Designing a minibinder against a Microbacterium cupin domain

Let's begin with the surface that the binder covered. On our target, a cupin type-2 domain-containing protein from an unclassified Microbacterium, it was a patch of strands and loops where nonpolar side chains lay among positively charged arginines and lysines. The binder was a helical miniprotein of 68 residues.

The target sequence: MTTDSSRLIAAGTRDLEEQNPFREGRIAPAKAMDGPGFKLRHLAFDAGVVMREHSAPVPLLLHVASGRVLLRIDDAEHELLPGAVFYIAPKVPHEVEASEPSRLLLTLIG

The starting binder: MTMFDLKDLLEEQGFKVDPSDILWISVYLDAASDPDSNPAYKKMFDKYAKKMKERYGVSKEEIKKYYN

Every structure and every change in binding here came from computation, and none was measured. In the starting model, the binder's first helix lay by target Arg26, its second ran past target Met51, His54 and Arg41, and its third rested on the loop around target Pro57. A script chose the swaps, making each variant from the best design so far, which I'll call the parent. All swaps were in the binder.

1. The swap p.Ala40Ile was predicted to leave binding about as it was, so the starting design remained the parent. Alanine in the third helix rested against target Pro57, and isoleucine did the same. The extra bulk found no new partner, while the binder's neighbouring Tyr41 lost its packing against target Pro57 and Val58.

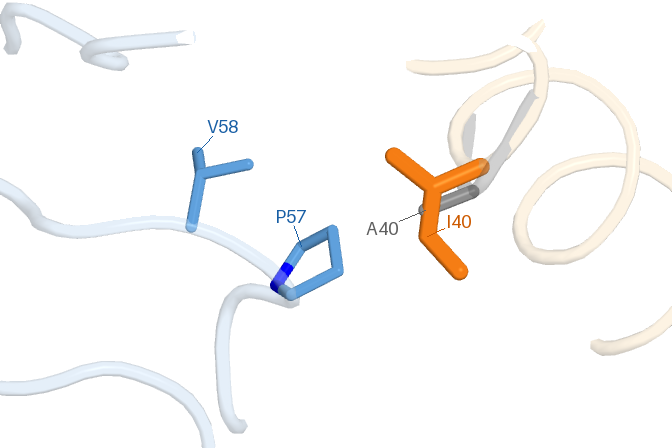
The p.Ala40Ile swap beside target Pro57 and Val58, with the old side chain in gray, the new one in orange and target residues in blue. Throughout, dashed lines are the polar contacts of just the one model drawn; the description keeps to bonds found in a majority of the models.

2. According to the prediction, the p.Tyr41Leu + p.Met44Val variant bound far worse than the parent. In the third helix, Tyr41 had touched target Lys39, Pro57, Val58 and Leu108 and hydrogen-bonded to the backbone of Gly110, while binder Met44 had leaned on target Pro57. The variant could not be placed reliably. Shortening both side chains may have undermined this helix's footing, but we couldn't apportion the blame.

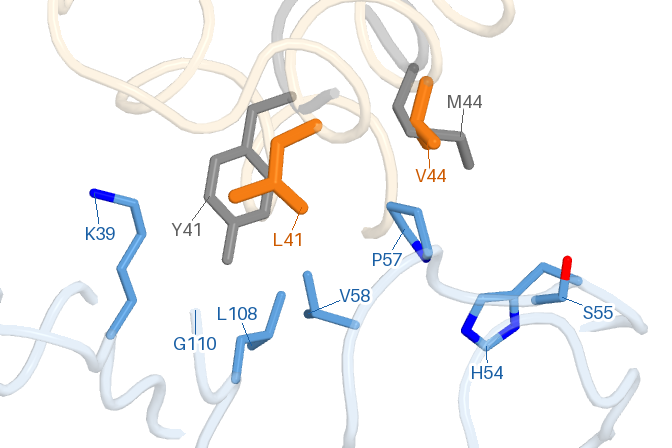
The p.Tyr41Leu + p.Met44Val swaps, with target residues including Lys39, Pro57, Val58 and Leu108.

3. The pair p.Val27Thr + p.Tyr28Lys weakened predicted binding. In the second helix, Tyr28 had packed against target His54 and Pro57 and hydrogen-bonded to the histidine; lysine bonded to the backbone of target Ser55 instead. Val27 had grazed target Pro29 and Leu108, and threonine grazed only Pro29. Losing the ring was a plausible cost, though the swaps came together and binder Asp8 also lost its salt bridge to target Arg26.

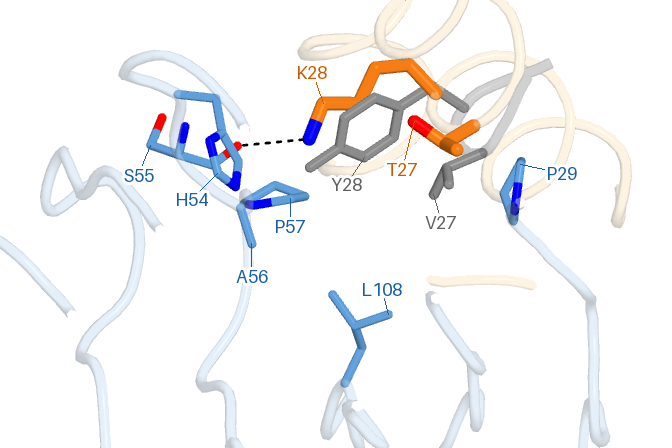
The p.Val27Thr + p.Tyr28Lys swaps among target Pro29, His54, Ser55, Pro57 and Leu108.

4. Introducing p.Leu23Lys greatly weakened modelled binding to the target. Leu23, in the second helix, had nestled among target Ile27, Pro29, Leu43 and Met51, and with lysine no dependable arrangement of the complex emerged. The likely reason was the cost of taking a charge out of water and putting it among nonpolar side chains.

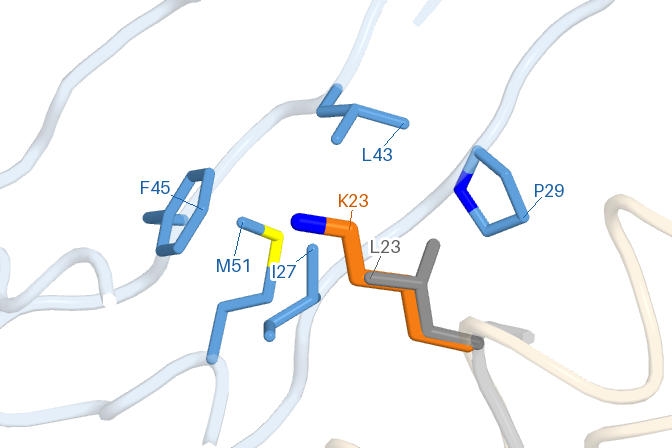
The p.Leu23Lys variant laid onto the parent's pose, with target Ile27, Pro29, Leu43, Phe45 and Met51.

5. The p.Lys7Gln variant was predicted to bind better than the parent, and it took the parent's place. Lys7, in the first helix, had held a positive charge close to target Arg26. Neutral glutamine packed against that arginine and hydrogen-bonded to it, and binder Glu11 gained a salt bridge to it too. Farther away, binder Trp24 reached target Leu106. Relief of charge repulsion seemed the simplest explanation.

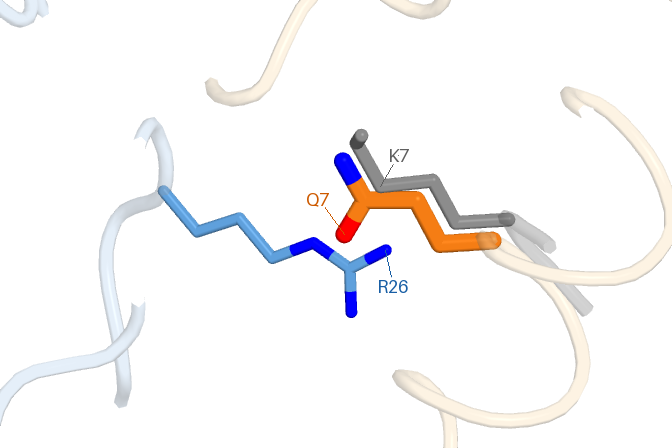
The p.Lys7Gln swap next to target Arg26.

6. The swap p.Tyr41Ile had essentially no effect on computed binding and wasn't kept. Of the tyrosine's contacts, isoleucine retained only target Val58, giving up even the hydrogen bond to Gly110. Meanwhile, binder Ser37 gained a hydrogen bond to target Lys39, and binder Ser20 met target Met51. Those gains may have compensated; either way, the tyrosine appeared replaceable.

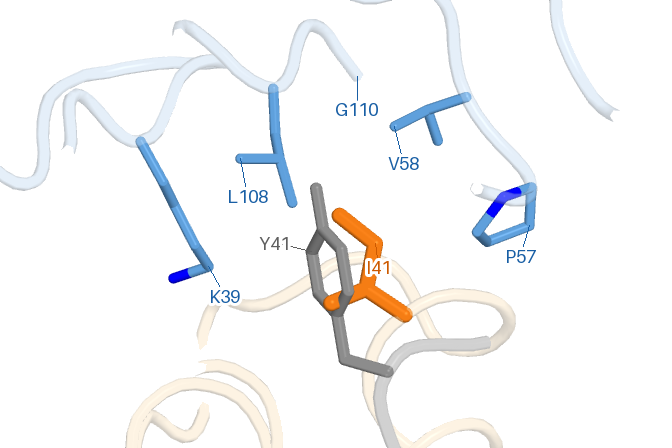
The p.Tyr41Ile swap with target Lys39, Pro57, Val58, Leu108 and Gly110.

7. Together, p.Asp8Glu + p.Tyr41Met reduced predicted binding to the target. Asp8, in the first helix, had formed a salt bridge with target Arg26, which the longer glutamate only brushed, and binder Gln7 lost its hydrogen bond there. Methionine kept target Pro57, Val58 and Leu108 but let go of Lys39 and Gly110. Either swap could have been responsible, but notice that preserving a charge didn't preserve its salt bridge.

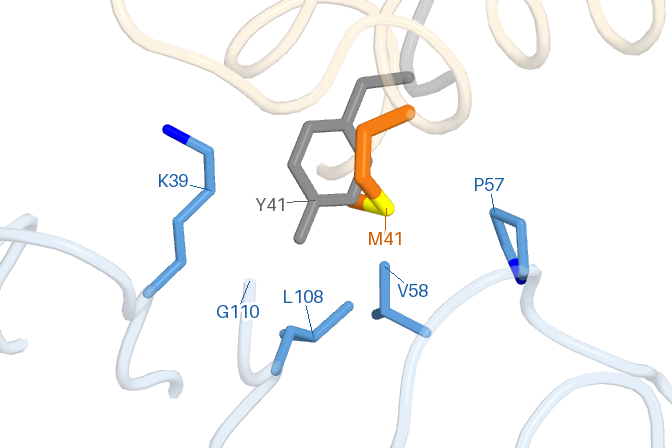
The p.Tyr41Met swap with target Lys39, Pro57, Val58, Leu108 and Gly110.

8. In the prediction, the p.Pro19Leu + p.Ser26Phe variant bound less well than the parent. Pro19, at the start of the second helix, had touched target Ile27 and Val49; leucine kept Val49 but traded Ile27 for Arg26. Binder Gln7 and Glu11 lost their hold on that arginine, perhaps disturbed by the leucine. Binder Ser26 had skimmed target Pro29, while phenylalanine found no lasting contact, and its share of the loss remained unknown.

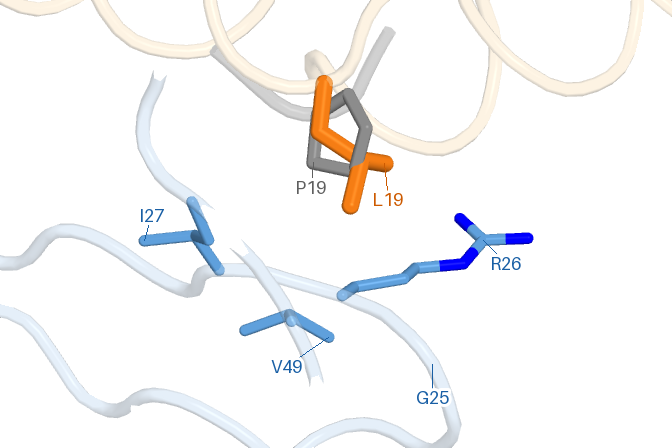
The p.Pro19Leu swap near target Gly25, Arg26, Ile27 and Val49.

9. The swap p.Met44Leu sharply weakened computed binding. Both side chains packed against target Pro57, although binder Trp24 lost target Leu106 and binder Tyr41 lost target Val58. Those changes hardly explained so large a drop. Perhaps flexible, unbranched methionine fitted where a branched side chain couldn't, which would also agree with the earlier variant carrying valine here.

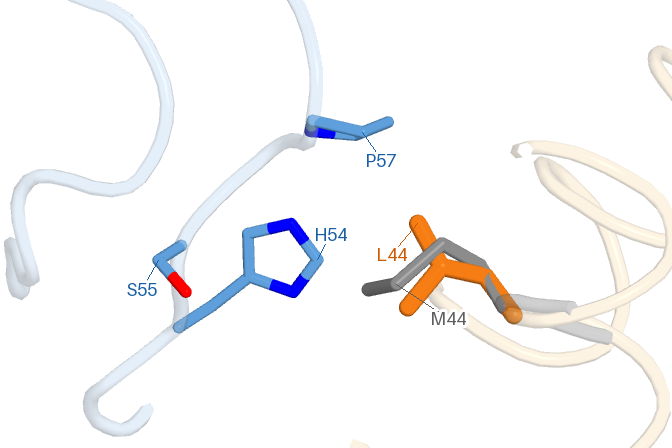
The p.Met44Leu swap beside target His54, Ser55 and Pro57.

10. Placing p.Tyr28Asn in the binder was predicted to weaken binding. The tyrosine had reached target His54 and Pro57, whereas the short, polar asparagine held on to nothing consistently. Binder Tyr41 also lost its contacts with target Leu108 and Gly110. Taken with the earlier lysine variant, this suggested that position 28 needed a large packing surface.

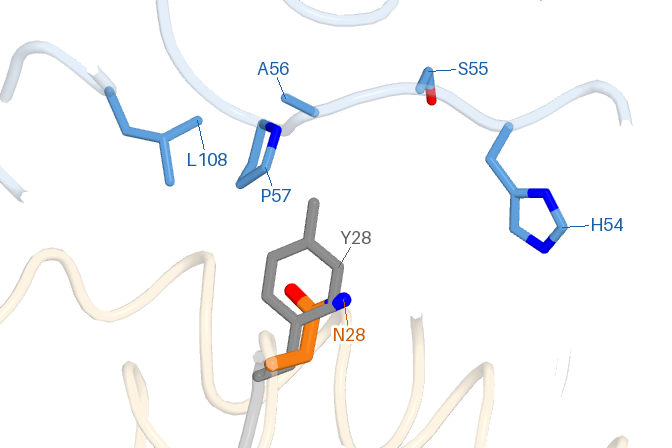
The p.Tyr28Asn swap with target His54, Ser55, Ala56, Pro57 and Leu108.

11. According to the model, the p.Gln7Pro variant bound worse than the parent. Proline still lay against target Arg26 but made no hydrogen bond, and binder Phe4 shifted from that arginine to target Pro29. Proline also lacks the backbone amide hydrogen that a helix relies on, so the trouble may have been strain in the first helix.

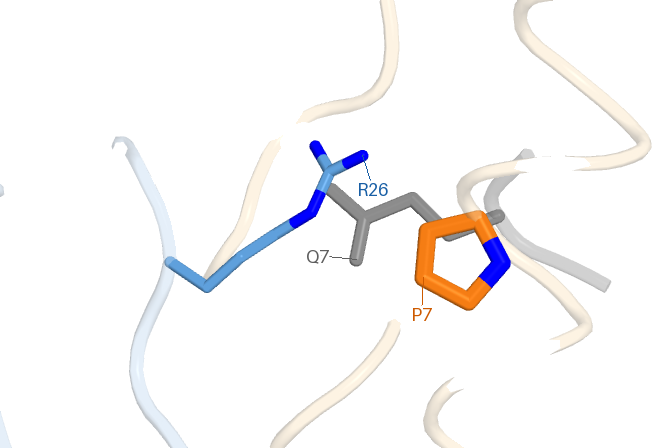
The p.Gln7Pro swap next to target Arg26.

12. The swap p.Gln7Ala made little difference to predicted binding, and glutamine stayed. Alanine scarcely reached target Arg26, so the glutamine's packing and hydrogen bond were apparently dispensable. That helped us read the whole position: the earlier gain probably came from removing lysine's charge, and proline's penalty from its effect on the backbone.

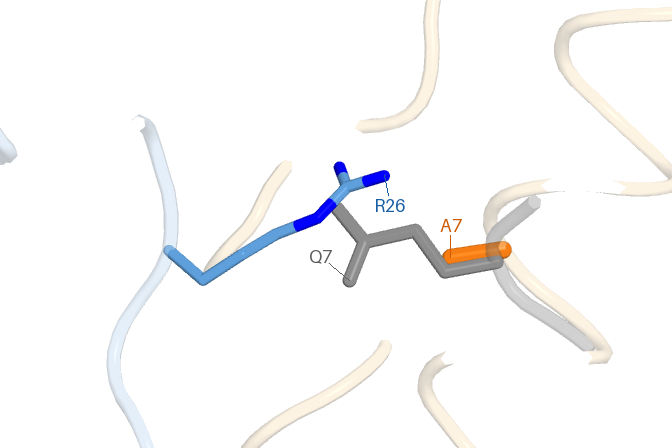
The p.Gln7Ala swap next to target Arg26.

13. Introducing p.Ala31Ile strengthened modelled binding, and it joined Gln7 in a new parent. Alanine in the second helix had touched target Lys39, and isoleucine reached target Arg41 as well. Both have long hydrocarbon stems beneath their charges, which plausibly suited a larger nonpolar neighbour. Binder Asp34 lost both a salt bridge to target Lys39 and an unfavourable approach to the target's own Asp34, and binder Tyr41 also came off that lysine.

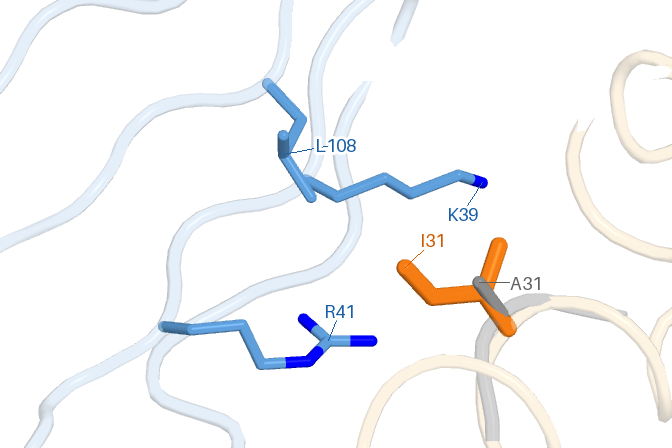
The p.Ala31Ile swap among target Lys39, Arg41 and Leu108.

14. The p.Lys64Ala variant was expected to bind much like the parent and wasn't carried forward. This position lay in the fourth helix, where neither lysine nor alanine made sustained contact with the target. Unlike the charge at position 7, this one was presumably too remote to matter.

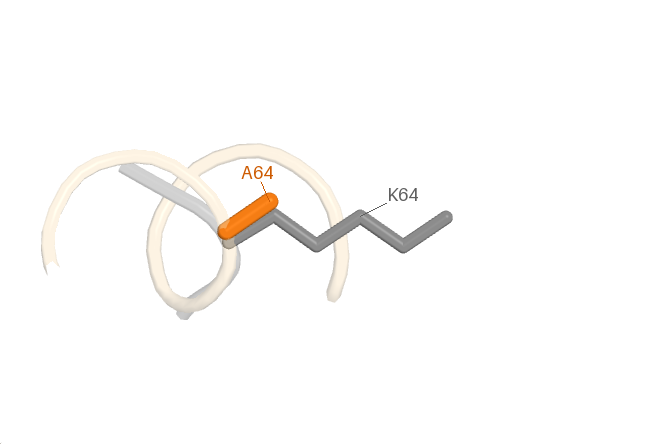
The p.Lys64Ala swap, with no target residue close enough to be drawn.

15. The pair p.Ser26Asp + p.Arg55Tyr had no appreciable effect on predicted binding, so the parent stood. In the second helix, aspartate settled against target Pro29, which serine had only grazed, though a carboxylate probably had little to gain from a proline ring. At binder position 55, in the third helix, neither arginine nor tyrosine engaged the target steadily.

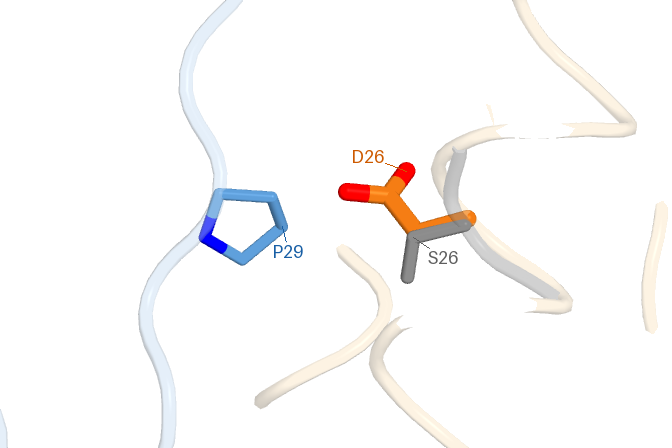
The p.Ser26Asp swap beside target Pro29.

16. Together, p.Ser20Thr + p.Leu23Val strengthened computed binding, and both of these second-helix swaps entered the parent. Ser20 had hydrogen-bonded to the target backbone at Val50 and Arg52; threonine kept the Arg52 bond and added packing against Met51 and His54. Valine retained target Ile27, Pro29 and Leu43 but gave up Met51. Threonine's extra methyl group may have complemented the smaller valine, though neither swap was tried alone. Elsewhere, binder Val27 met target Arg41, while binder Gln7 and Tyr28 lost their hydrogen bonds to the target.

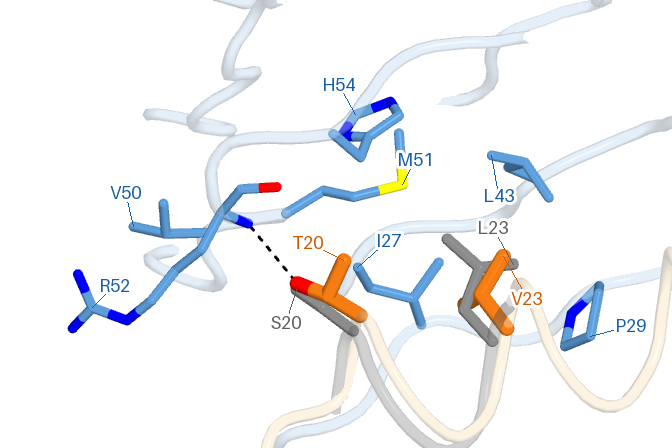
The p.Ser20Thr + p.Leu23Val swaps with target Ile27, Pro29, Leu43, Val50, Met51, Arg52 and His54.

17. By the prediction, the p.Trp24Leu variant bound about as well as the parent, which kept its tryptophan. From the second helix, leucine still covered target Met51 and His54 but no longer reached Leu106. Some packing by binder Phe4, Val23 and Val27 also went, while binder Asp18 gained a salt bridge to target Arg52. A smaller nonpolar side chain seemed sufficient, possibly helped by that exchange.

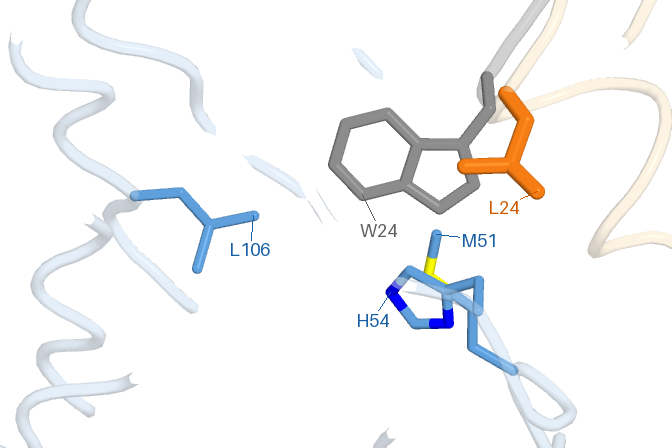
The p.Trp24Leu swap with target Met51, His54 and Leu106.

18. The pair p.Phe4Leu + p.Trp24Leu left predicted binding about the same and wasn't adopted. Phe4, in the first helix, had lain against target Arg23, Ala28 and Pro29. Leucine lost Pro29 but used its own backbone to hydrogen-bond with target Arg26. Binder Leu24 again held target Met51 and His54 without Leu106, so neither aromatic ring appeared essential.

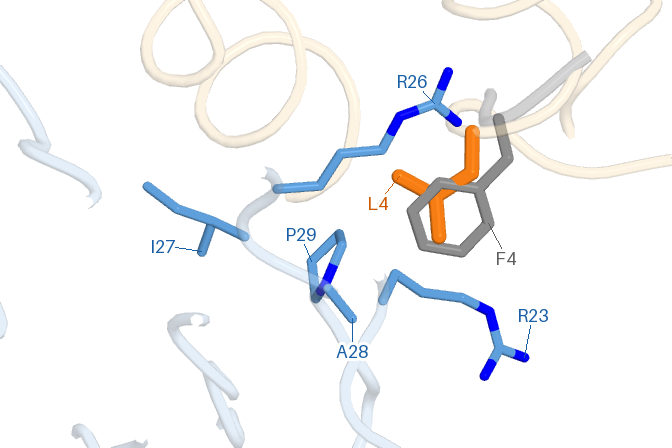
The p.Phe4Leu swap near target Arg23, Arg26, Ile27, Ala28 and Pro29.

The best design overall was therefore variant 16, carrying p.Lys7Gln + p.Ser20Thr + p.Leu23Val + p.Ala31Ile. It was predicted to bind far better than the starting design, and its interface was modelled with confidence.

The final binder: MTMFDLQDLLEEQGFKVDPTDIVWISVYLDIASDPDSNPAYKKMFDKYAKKMKERYGVSKEEIKKYYN

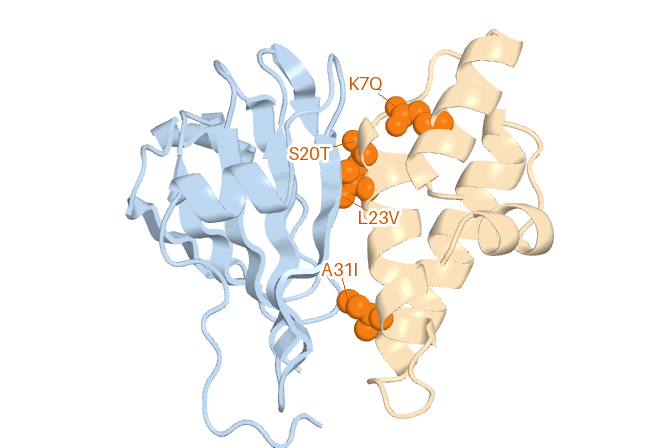
The whole final complex, with the target in pale blue, the binder in pale orange and the side chains that differ from the start as orange spheres.

So what did this target want from a binder? Along the first helix, the predictions favoured a neutral, helix-compatible residue at position 7, with glutamine and alanine serving about equally. Nearby, binder Asp8 and Glu11 supplied acidic partners for target Arg26, and position 4 accepted phenylalanine or leucine.

Along the second helix, they favoured mostly nonpolar packing: Thr20 together with Val23 over target Ile27, Pro29, Leu43 and Met51, a tyrosine at 28 against target Pro57, and isoleucine at 31 against target Lys39 and Arg41. Position 24 took either tryptophan or leucine. Binder Asp30 formed salt bridges with target Lys31 and Arg41, but its importance was never tested. In the third helix, the predictions strongly preferred methionine to leucine at 44, while allowing alanine or isoleucine at 40 and tyrosine or isoleucine at 41.

The things to avoid, as far as these predictions went, were a positive charge facing target Arg26, a lysine in the nonpolar pocket around binder position 23, a proline at 7, a small polar side chain at 28, and probably branching at 44.